# Editing a minibinder against SmbP

The target is the metal-binding protein SmbP from Candidatus Manganitrophaceae bacterium.

Target sequence: MRLNVYIAVATISFFGFSGVGFAGSSMHVDIAKKHCNETVSAGESGLDHGGQGHGGVAVKHFKKMIHEAGECVGHGQGGIDASDASEATKMHGPEAMSLMKEAMSHAKTAVKHGELGHLDVLMGHGKDALALAREGLKHANEMN

Starting minibinder: SEEEEEEEELSDDDRDEAMEELSELEEEVFRALMRGASDEEIEEALSRLAKFGDENPEFKEQVDKQLKMFRKAWAQQKQ

Structure prediction before any mutation:
């Protein structure tokens, strides 16, 4: 009865991908896409507030951008690595996640400089982060 | 000029903690769905996520989108 592999996961190692539910690669991808979208939205808010001279608020938004990019990449890689990954996910996923990792790196640099009061440096890296996140999202939207 | 948007209600540390809590609640729903947990277990995980969104207004829209996605996936598993 118990069914599935989830008891084994609780005791030894995690194995719940393909033996239990229908929600393998495509569930990972759906979650990733939501977070990839939030990554872009947070970057847009960070640049909007940074452009108004609100450096502290911009930093808060780029911190959210970093968090959401991490979730996007984590679930995106889960979708790529799943045994039932679609051809589209395998084709577009690696590029999407590579671009999001680059976006995250720029967002981290933006936060670092924003915390030092270097608003112009924050804005430069923030713009790069957003451009990369938008391109990453474009590829992520091709995953399924 | 003064920041007027309400999306900045949380302090920096409280926002970081809230983002971590959101990730944990999302993961609970995801894992429950992946292992084919009972309807009761899934509803409880969804309810905890929904409560988080109600208690944290700046994350409410994001939580609502996640709940919609999870309920759609859950309905598809029942088919």
């Amino acid at each position: 009865m118990r069914l599935n592999v989830y008891i084994a996961v609780a005791t030894i190692s995690f194995f719940g991908f393909s033996g239990v539910g229908f929600a393998g690669s495509s569930m990972h991808v759906d979650i990733a896409k939501k977070h990839c979208n939030e990554t872009v939205s947070a970057g847009e808010s960070g640049l909007d507030h940074g452009g108004q001279g609100h450096g502290g608020v911009a930093v808060k938004h780029f911190k959210k951008m970093i968090h959401e990019a991490g979730e996007c990449v984590g679930h995106g890689q889960g979708g790529i690595d799943a045994s039932d990954a679609s051809e589209a996910t395998k084709m577009h996923g690696p590029e999407a996640m590579s671009l999001m990792k680059e976006a995250m790196s720029h967002a981290k640099t933006a936060v670092k400089h924003g915390e030092l009061g270097h608003l112009d440096v924050l804005m430069g890296h923030g713009k790069d982060a957003l451009a990369l996140a938008r391109e990453g999202l474009k590829h992520a939207n091709e995953m399924n | 000029s003064e920041e007027e948007e309400e999306e900045e209600e949380l302090s920096d540390d409280d926002r970081d903690e809230a983002m971590e809590e959101l990730s944990e609640l999302e993961e609970e729903v995801f894992r429950a769905l992946m292992r084919g947990a009972s309807d009761e277990e899934i509803e409880e995980a969804l309810s905890r996520l929904a409560k988080f969104g109600d208690e944290n207004p700046e994350f409410k829209e994001q939580v609502d989108k996640q709940l919609k996605m999870f309920r759609k996936a859950w309905a598809q598993q029942k088919q």

Every structure and outcome described here is a computed prediction, and none has been checked by experiment.

## Step 1: E5D, E8K, F70L

With E5D, E8K and F70L, the modelled interface deteriorates sharply, leaving no reliable pose. In the starting design, our incumbent, E5 has no steady partner, E8 rests against target V57, and F70 packs on target M27 and I31. Leucine may underfill that hydrophobic patch, or the charge reversal at 8 may be responsible; this step cannot separate them.

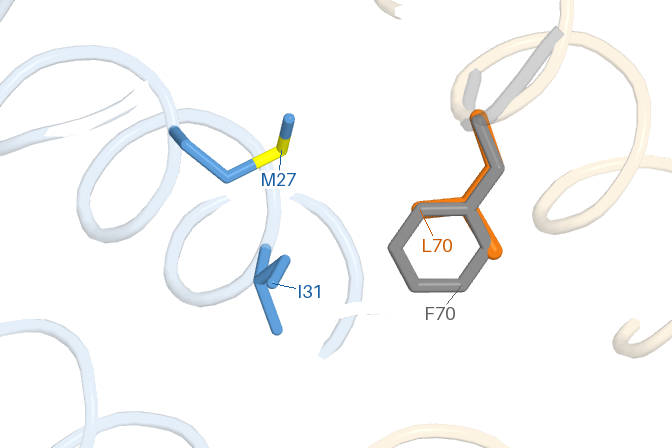
Binder edit F70L, laid onto the earlier pose beside target M27 and I31, with the old side chain gray, the new one orange and target residues blue. The close-ups each come from a single predicted structure, whose polar contacts are dashed; the description keeps to bonds found in a majority of the models.

## Step 2: E26I, F59L, Q66M

E26I, F59L and Q66M together bring a large deterioration, and the binder cannot be placed with confidence. In the incumbent, E26 hydrogen-bonds to target H35, while F59 and Q66 only graze target K64 and H35, respectively. Isoleucine cannot make that hydrogen bond, so E26I is the likeliest culprit.

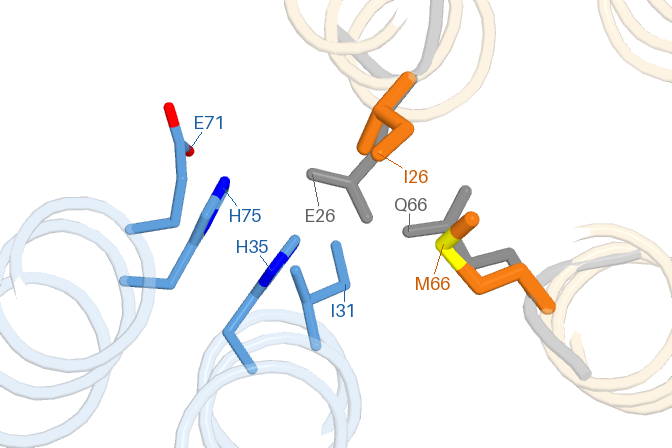
E26I and Q66M on the earlier pose, with target I31, H35, E71 and H75.

## Step 3: Q62E

Under Q62E alone, the modelled interface deteriorates. Q62, on binder helix 4, packs against target E38 and hydrogen-bonds to target K64 and E68. Glutamate loses these contacts as the pose shifts, and it puts a negative charge near E68. An amide can donate a hydrogen bond to a carboxylate, whereas a second carboxylate repels it, which probably explains the cost.

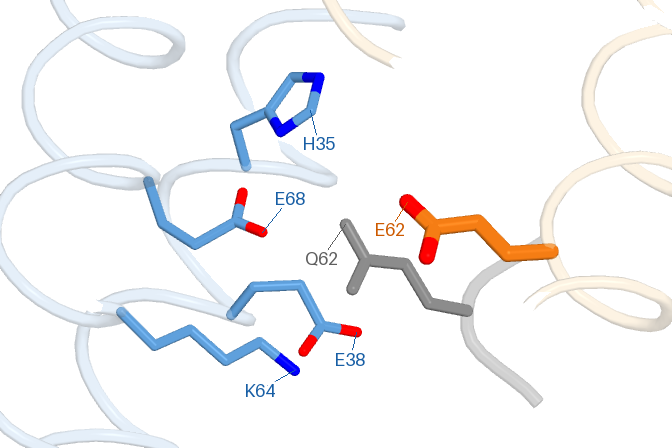
Q62E among target H35, E38, K64 and E68.

## Step 4: E5D, L33F

The pair E5D and L33F makes the modelled interface deteriorate badly. No dependable pose remains. L33, on binder helix 2, packs on target M27, where a rigid ring may be too bulky. E5 has no steady contact, but aspartate is a poorer helix former and could also contribute.

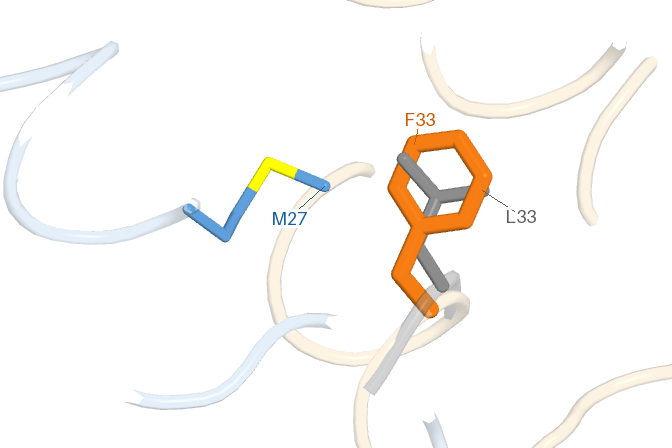
L33F on the earlier pose, next to target M27.

## Step 5: R31F, M34S, F59E

R31F, M34S and F59E produce a steep deterioration, with no trustworthy placement. Binder R31 has no steady partner and F59 only brushes target K64, but M34 lies against target F17, A23 and G24. Small, polar serine would give up much of that nonpolar contact, a plausible part of the loss.

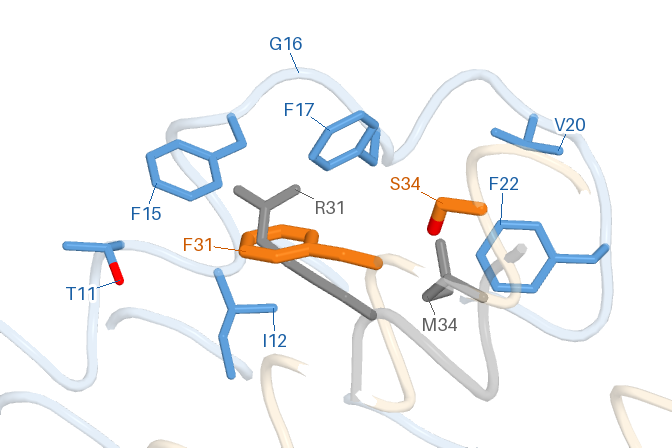
M34S and R31F, with target residues including I12, F15, F17 and F22.

## Step 6: S1Q, E3S, Q62Y

After S1Q, E3S and Q62Y, the modelled interface deteriorates greatly and the pose becomes uncertain. Binder S1 makes no steady contact, and E3 only skims target V57. Suspicion therefore falls on tyrosine, which may fit poorly where Q62 hydrogen-bonds to target K64 and E68.

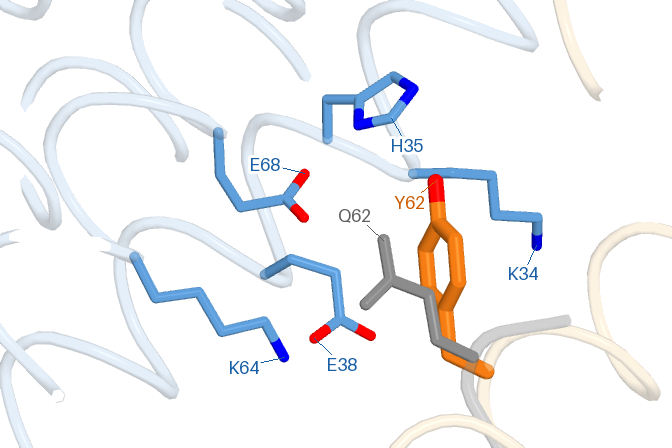
Q62Y on the earlier pose, with target K34, H35, E38, K64 and E68.

## Step 7: R15K, L33E, F70L

Combining R15K, L33E and F70L causes a severe deterioration, again without a credible pose. R15K keeps the charge of a residue that hardly reaches target K60. The other edits both alter side chains that pack on target M27, one adding a charge and the other removing a ring. Either could spoil this greasy patch.

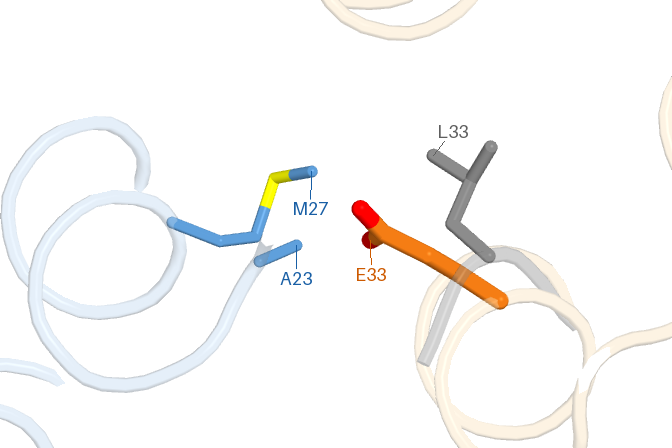
L33E on the earlier pose, beside target A23 and M27.

## Step 8: S1D, E7Y, A73G

With S1D, E7Y and A73G, the modelled interface deteriorates heavily, and no pose is convincing. Of the original residues, only A73 has a steady partner, target M27. Glycine removes the contacting methyl group and tends to loosen a helix, either of which could matter. The starting design remains the incumbent.

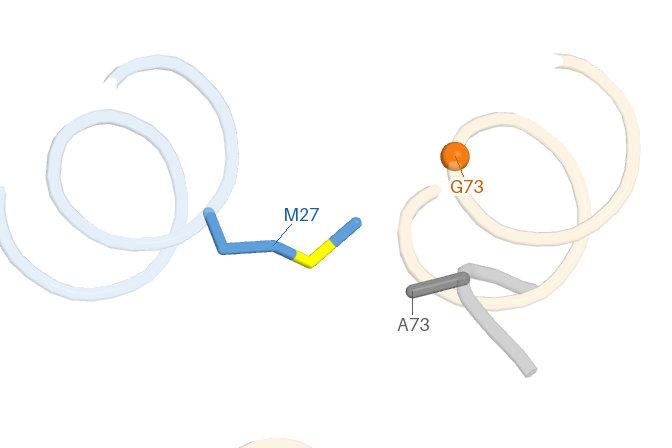
A73G next to target M27.

## Step 9: Q66L

Under Q66L alone, the modelled interface improves. Q66, on binder helix 4, only grazes target H35, and in the shifted pose leucine has no steady target contact, so direct contacts do not explain the gain. Leucine may instead stabilize the helix or its packing within the binder. Q66L enters the incumbent.

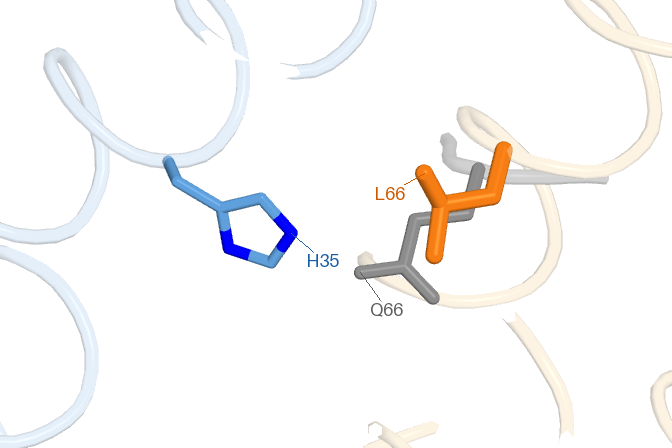
Q66L near target H35.

## Step 10: E8Q, R35Y

E8Q with R35Y makes the modelled interface deteriorate. Binder E8 now packs on target K60, and Q8 loses that contact as the pose moves. Y35 reaches target I12, whereas R35 had no steady partner. The new contact does not rescue the pair, perhaps because an acid at 8 suits the nearby lysine.

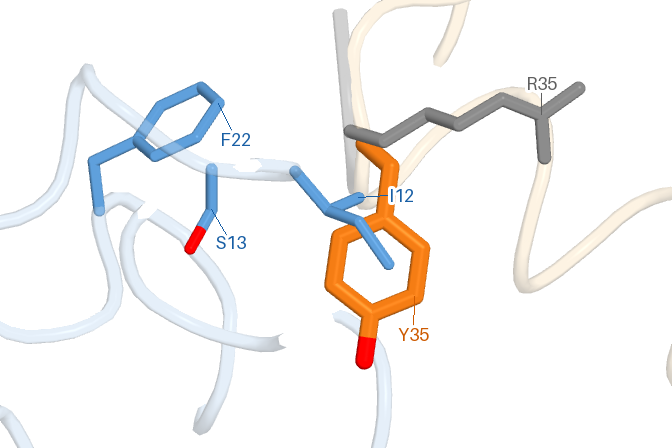
R35Y with target I12, S13 and F22.

## Step 11: E7F, D12Y, M34N

E7F, D12Y and M34N lead to a large deterioration. Binder position 7 has no steady contact before or after. Y12 packs on target K60 and K63 but cannot keep the salt bridge from D12 to K63, a possible cause. In the shifted pose, N34 trades methionine's light touches on target F22, A23, G24 and M27 for packing and a backbone hydrogen bond with F22.

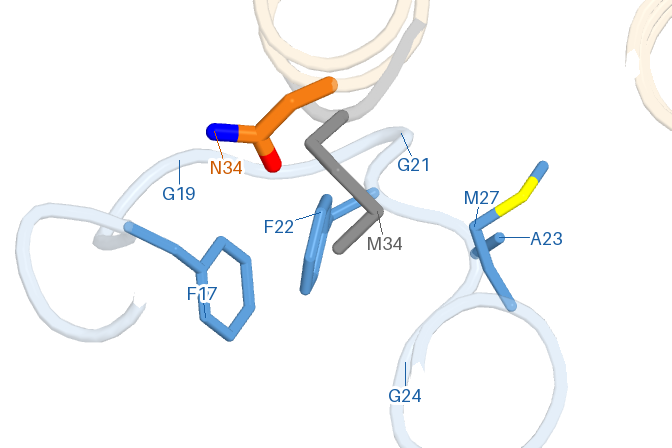
M34N with target residues including F22, A23, G24 and M27.

## Step 12: Q62E

When Q62E is made on the Q66L background, the modelled interface deteriorates. This time E62 forms salt bridges with target K34 and K64. However, its charge sits near target E68, to which Q62 hydrogen-bonded, and the pose shift costs binder S23 its hydrogen bond to target H67. Here the salt bridges apparently do not repay those losses.

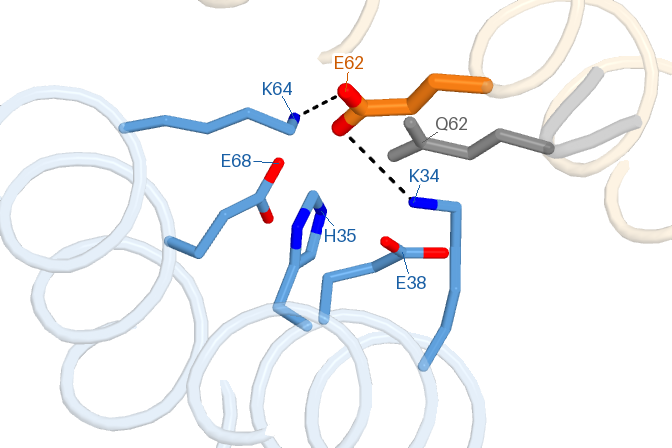
Q62E among target K34, H35, E38, K64 and E68.

## Step 13: S1G

S1G leaves the modelled interface essentially unchanged. The pose moves, but neither serine nor glycine at the binder's N-terminus holds a steady contact. The incumbent keeps S1.

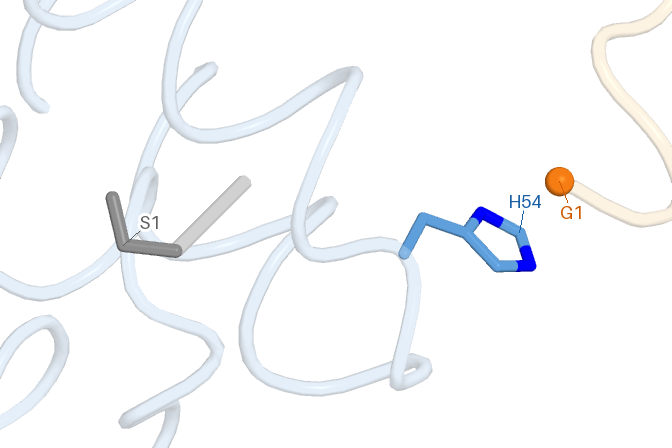
S1G near target H54, with the old binder laid onto the new pose.

## Step 14: M19L, Q62E, M69I

With M19L, Q62E and M69I, the modelled interface improves. L19 keeps methionine's contact with target H67 but gives up K64, and I69 packs on target D30, I31 and K34 as M69 did. E62 bridges to target K34 and K64 and packs on K34 and E38, despite the like charges of E38 and E68.

In the new pose, binder M34 and F70 gain packing on target M27, and binder K72 pairs with target D30. Since Q62E alone hurt on both occasions, the neighbouring edits may seat the binder so that glutamate is accommodated. No single edit can take the credit, and all three are carried forward.

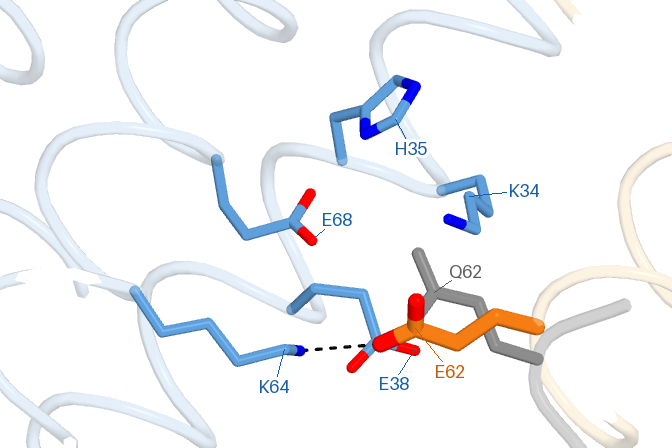
Q62E with target K34, H35, E38, K64 and E68.

## Step 15: L22M, M34N, Q77A

The modelled interface deteriorates with L22M, M34N and Q77A. Binder position 22 has no steady contact either way, and A77 retains only a trace of glutamine's packing on target F22. N34 exchanges packing on target M27 for a backbone hydrogen bond with F22, while the bond from binder S23 to target H67 disappears. The lost packing is a plausible cause.

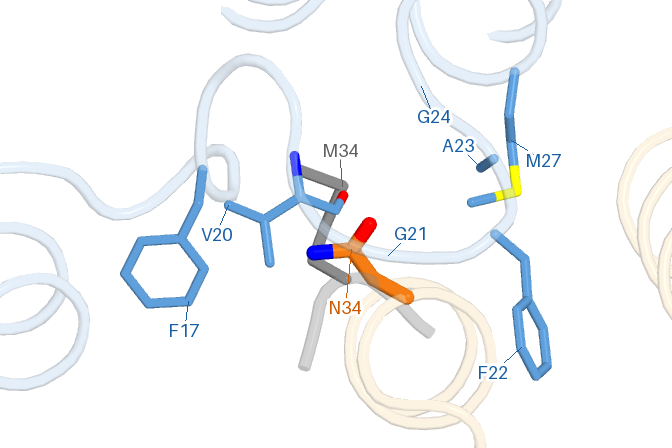
M34N with target residues including F22, G24 and M27.

## Step 16: E7F, L33I, Q77A

The modelled interface improves with E7F, L33I and Q77A. F7, like E7, has no steady partner, and in the shifted pose A77 packs on target F22 as Q77 did. I33 keeps leucine's contact with target M27 and adds F22, so a compact, branched side chain may suit this spot, although its effect is not isolated.

All three edits join the incumbent. E7F and Q77A each appeared earlier in an unsuccessful combination: a poor group result need not condemn every member.

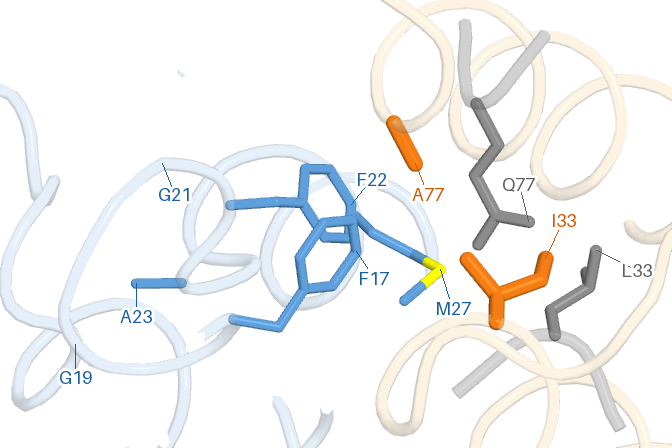
L33I and Q77A with target residues including F22, A23 and M27.

## Step 17: M34N, Q76K

M34N paired with Q76K makes the modelled interface deteriorate. Binder position 76 only brushes target S26 with either side chain. M34 packs on target F22, G24 and M27, whereas N34 packs on A23 and again bonds to the F22 backbone. The pose shifts, and binder K65 stops packing on target K34. Every variant containing M34N has fared worse, suggesting that methionine's nonpolar reach matters more than that hydrogen bond.

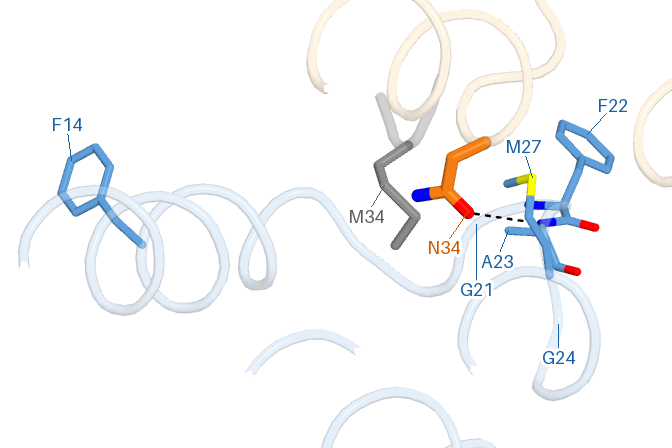
M34N with target residues including F22, A23, G24 and M27.

## Step 18: R31Q, E58A

R31Q paired with E58A makes the modelled interface improve. Neither binder position has a steady target contact before or after, so the effect seems indirect. As the pose shifts, helix 1 gains contacts: E4 hydrogen-bonds to target S45, and F7 packs on target K60 and H61, although A77 leaves target F22. Both edits pass into the incumbent.

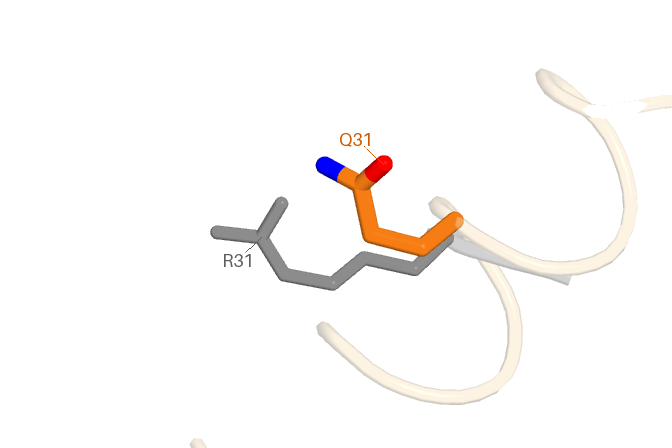
R31Q, with no target residue close enough to be drawn.

## Step 19: F7W, I69L

With F7W and I69L, the modelled interface deteriorates. W7 adds a hydrogen bond to the backbone of target K60 and keeps packing on K60 and K64, but loses phenylalanine's contact with H61. L69 keeps target D30 and K34 but loses I31. Elsewhere, binder E8, S23 and K65 lose contacts with target H49, H67 and K34, respectively. Even conservative edits can apparently disturb a close fit.

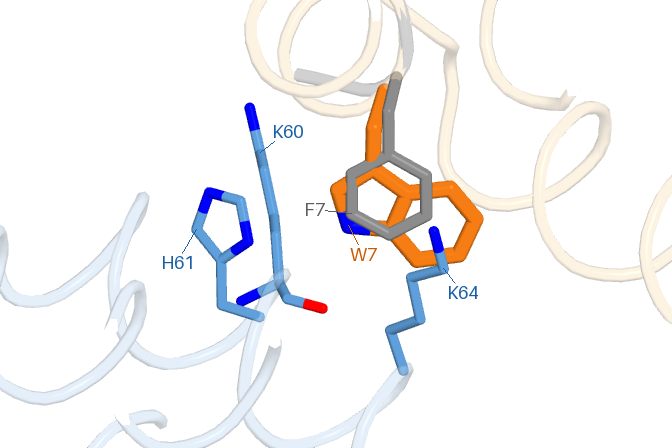
F7W with target K60, H61 and K64.

## The resulting design

The best design is the incumbent from step 18, carrying E7F, M19L, R31Q, L33I, E58A, Q62E, Q66L, M69I and Q77A. Its modelled interface is confidently predicted and greatly improved over the start.

Final sequence: SEEEEEFEELSDDDRDEALEELSELEEEVFQAIMRGASDEEIEEALSRLAKFGDENPAFKEEVDKLLKIFRKAWAQAKQ

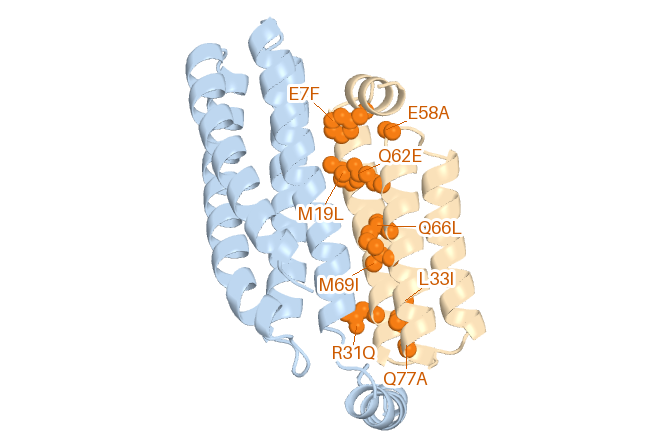
The whole final complex, with the target pale blue, the binder pale orange and side chains that differ from the start as orange spheres.

## What SmbP wants from a binder

The predictions favor nonpolar cover over target M27 and I31. Binder F30 and F70 reach both, I33, M34 and A73 pack on M27, and I69 packs on I31. Beside this patch, L66 now rests on target K34.

They also favor polar partners for the target's histidines: binder E26 for H35 and H75, S23 for H67, and E4 and E8 for H61, with E8 also bonding to H49. Binder L19 packs on H67, and the F7 ring lies against target K60, H61 and K64.

Along helix 4, the favored design matches charges, with binder K65 opposite target E38 and K72 opposite target D30. Position 62 depends on context: glutamate bridges to target K34 and K64 but sits near E38 and E68, and comes out ahead only alongside L19 and I69.

The predictions argue against a ring or an acid at binder position 33, small polar residues at 34, and isoleucine at 26. They also disfavor tyrosine at 62, leucine at 70, glycine at 73, and tryptophan at 7 combined with leucine at 69. Each of these was tried only with other edits, so the warnings remain inferences.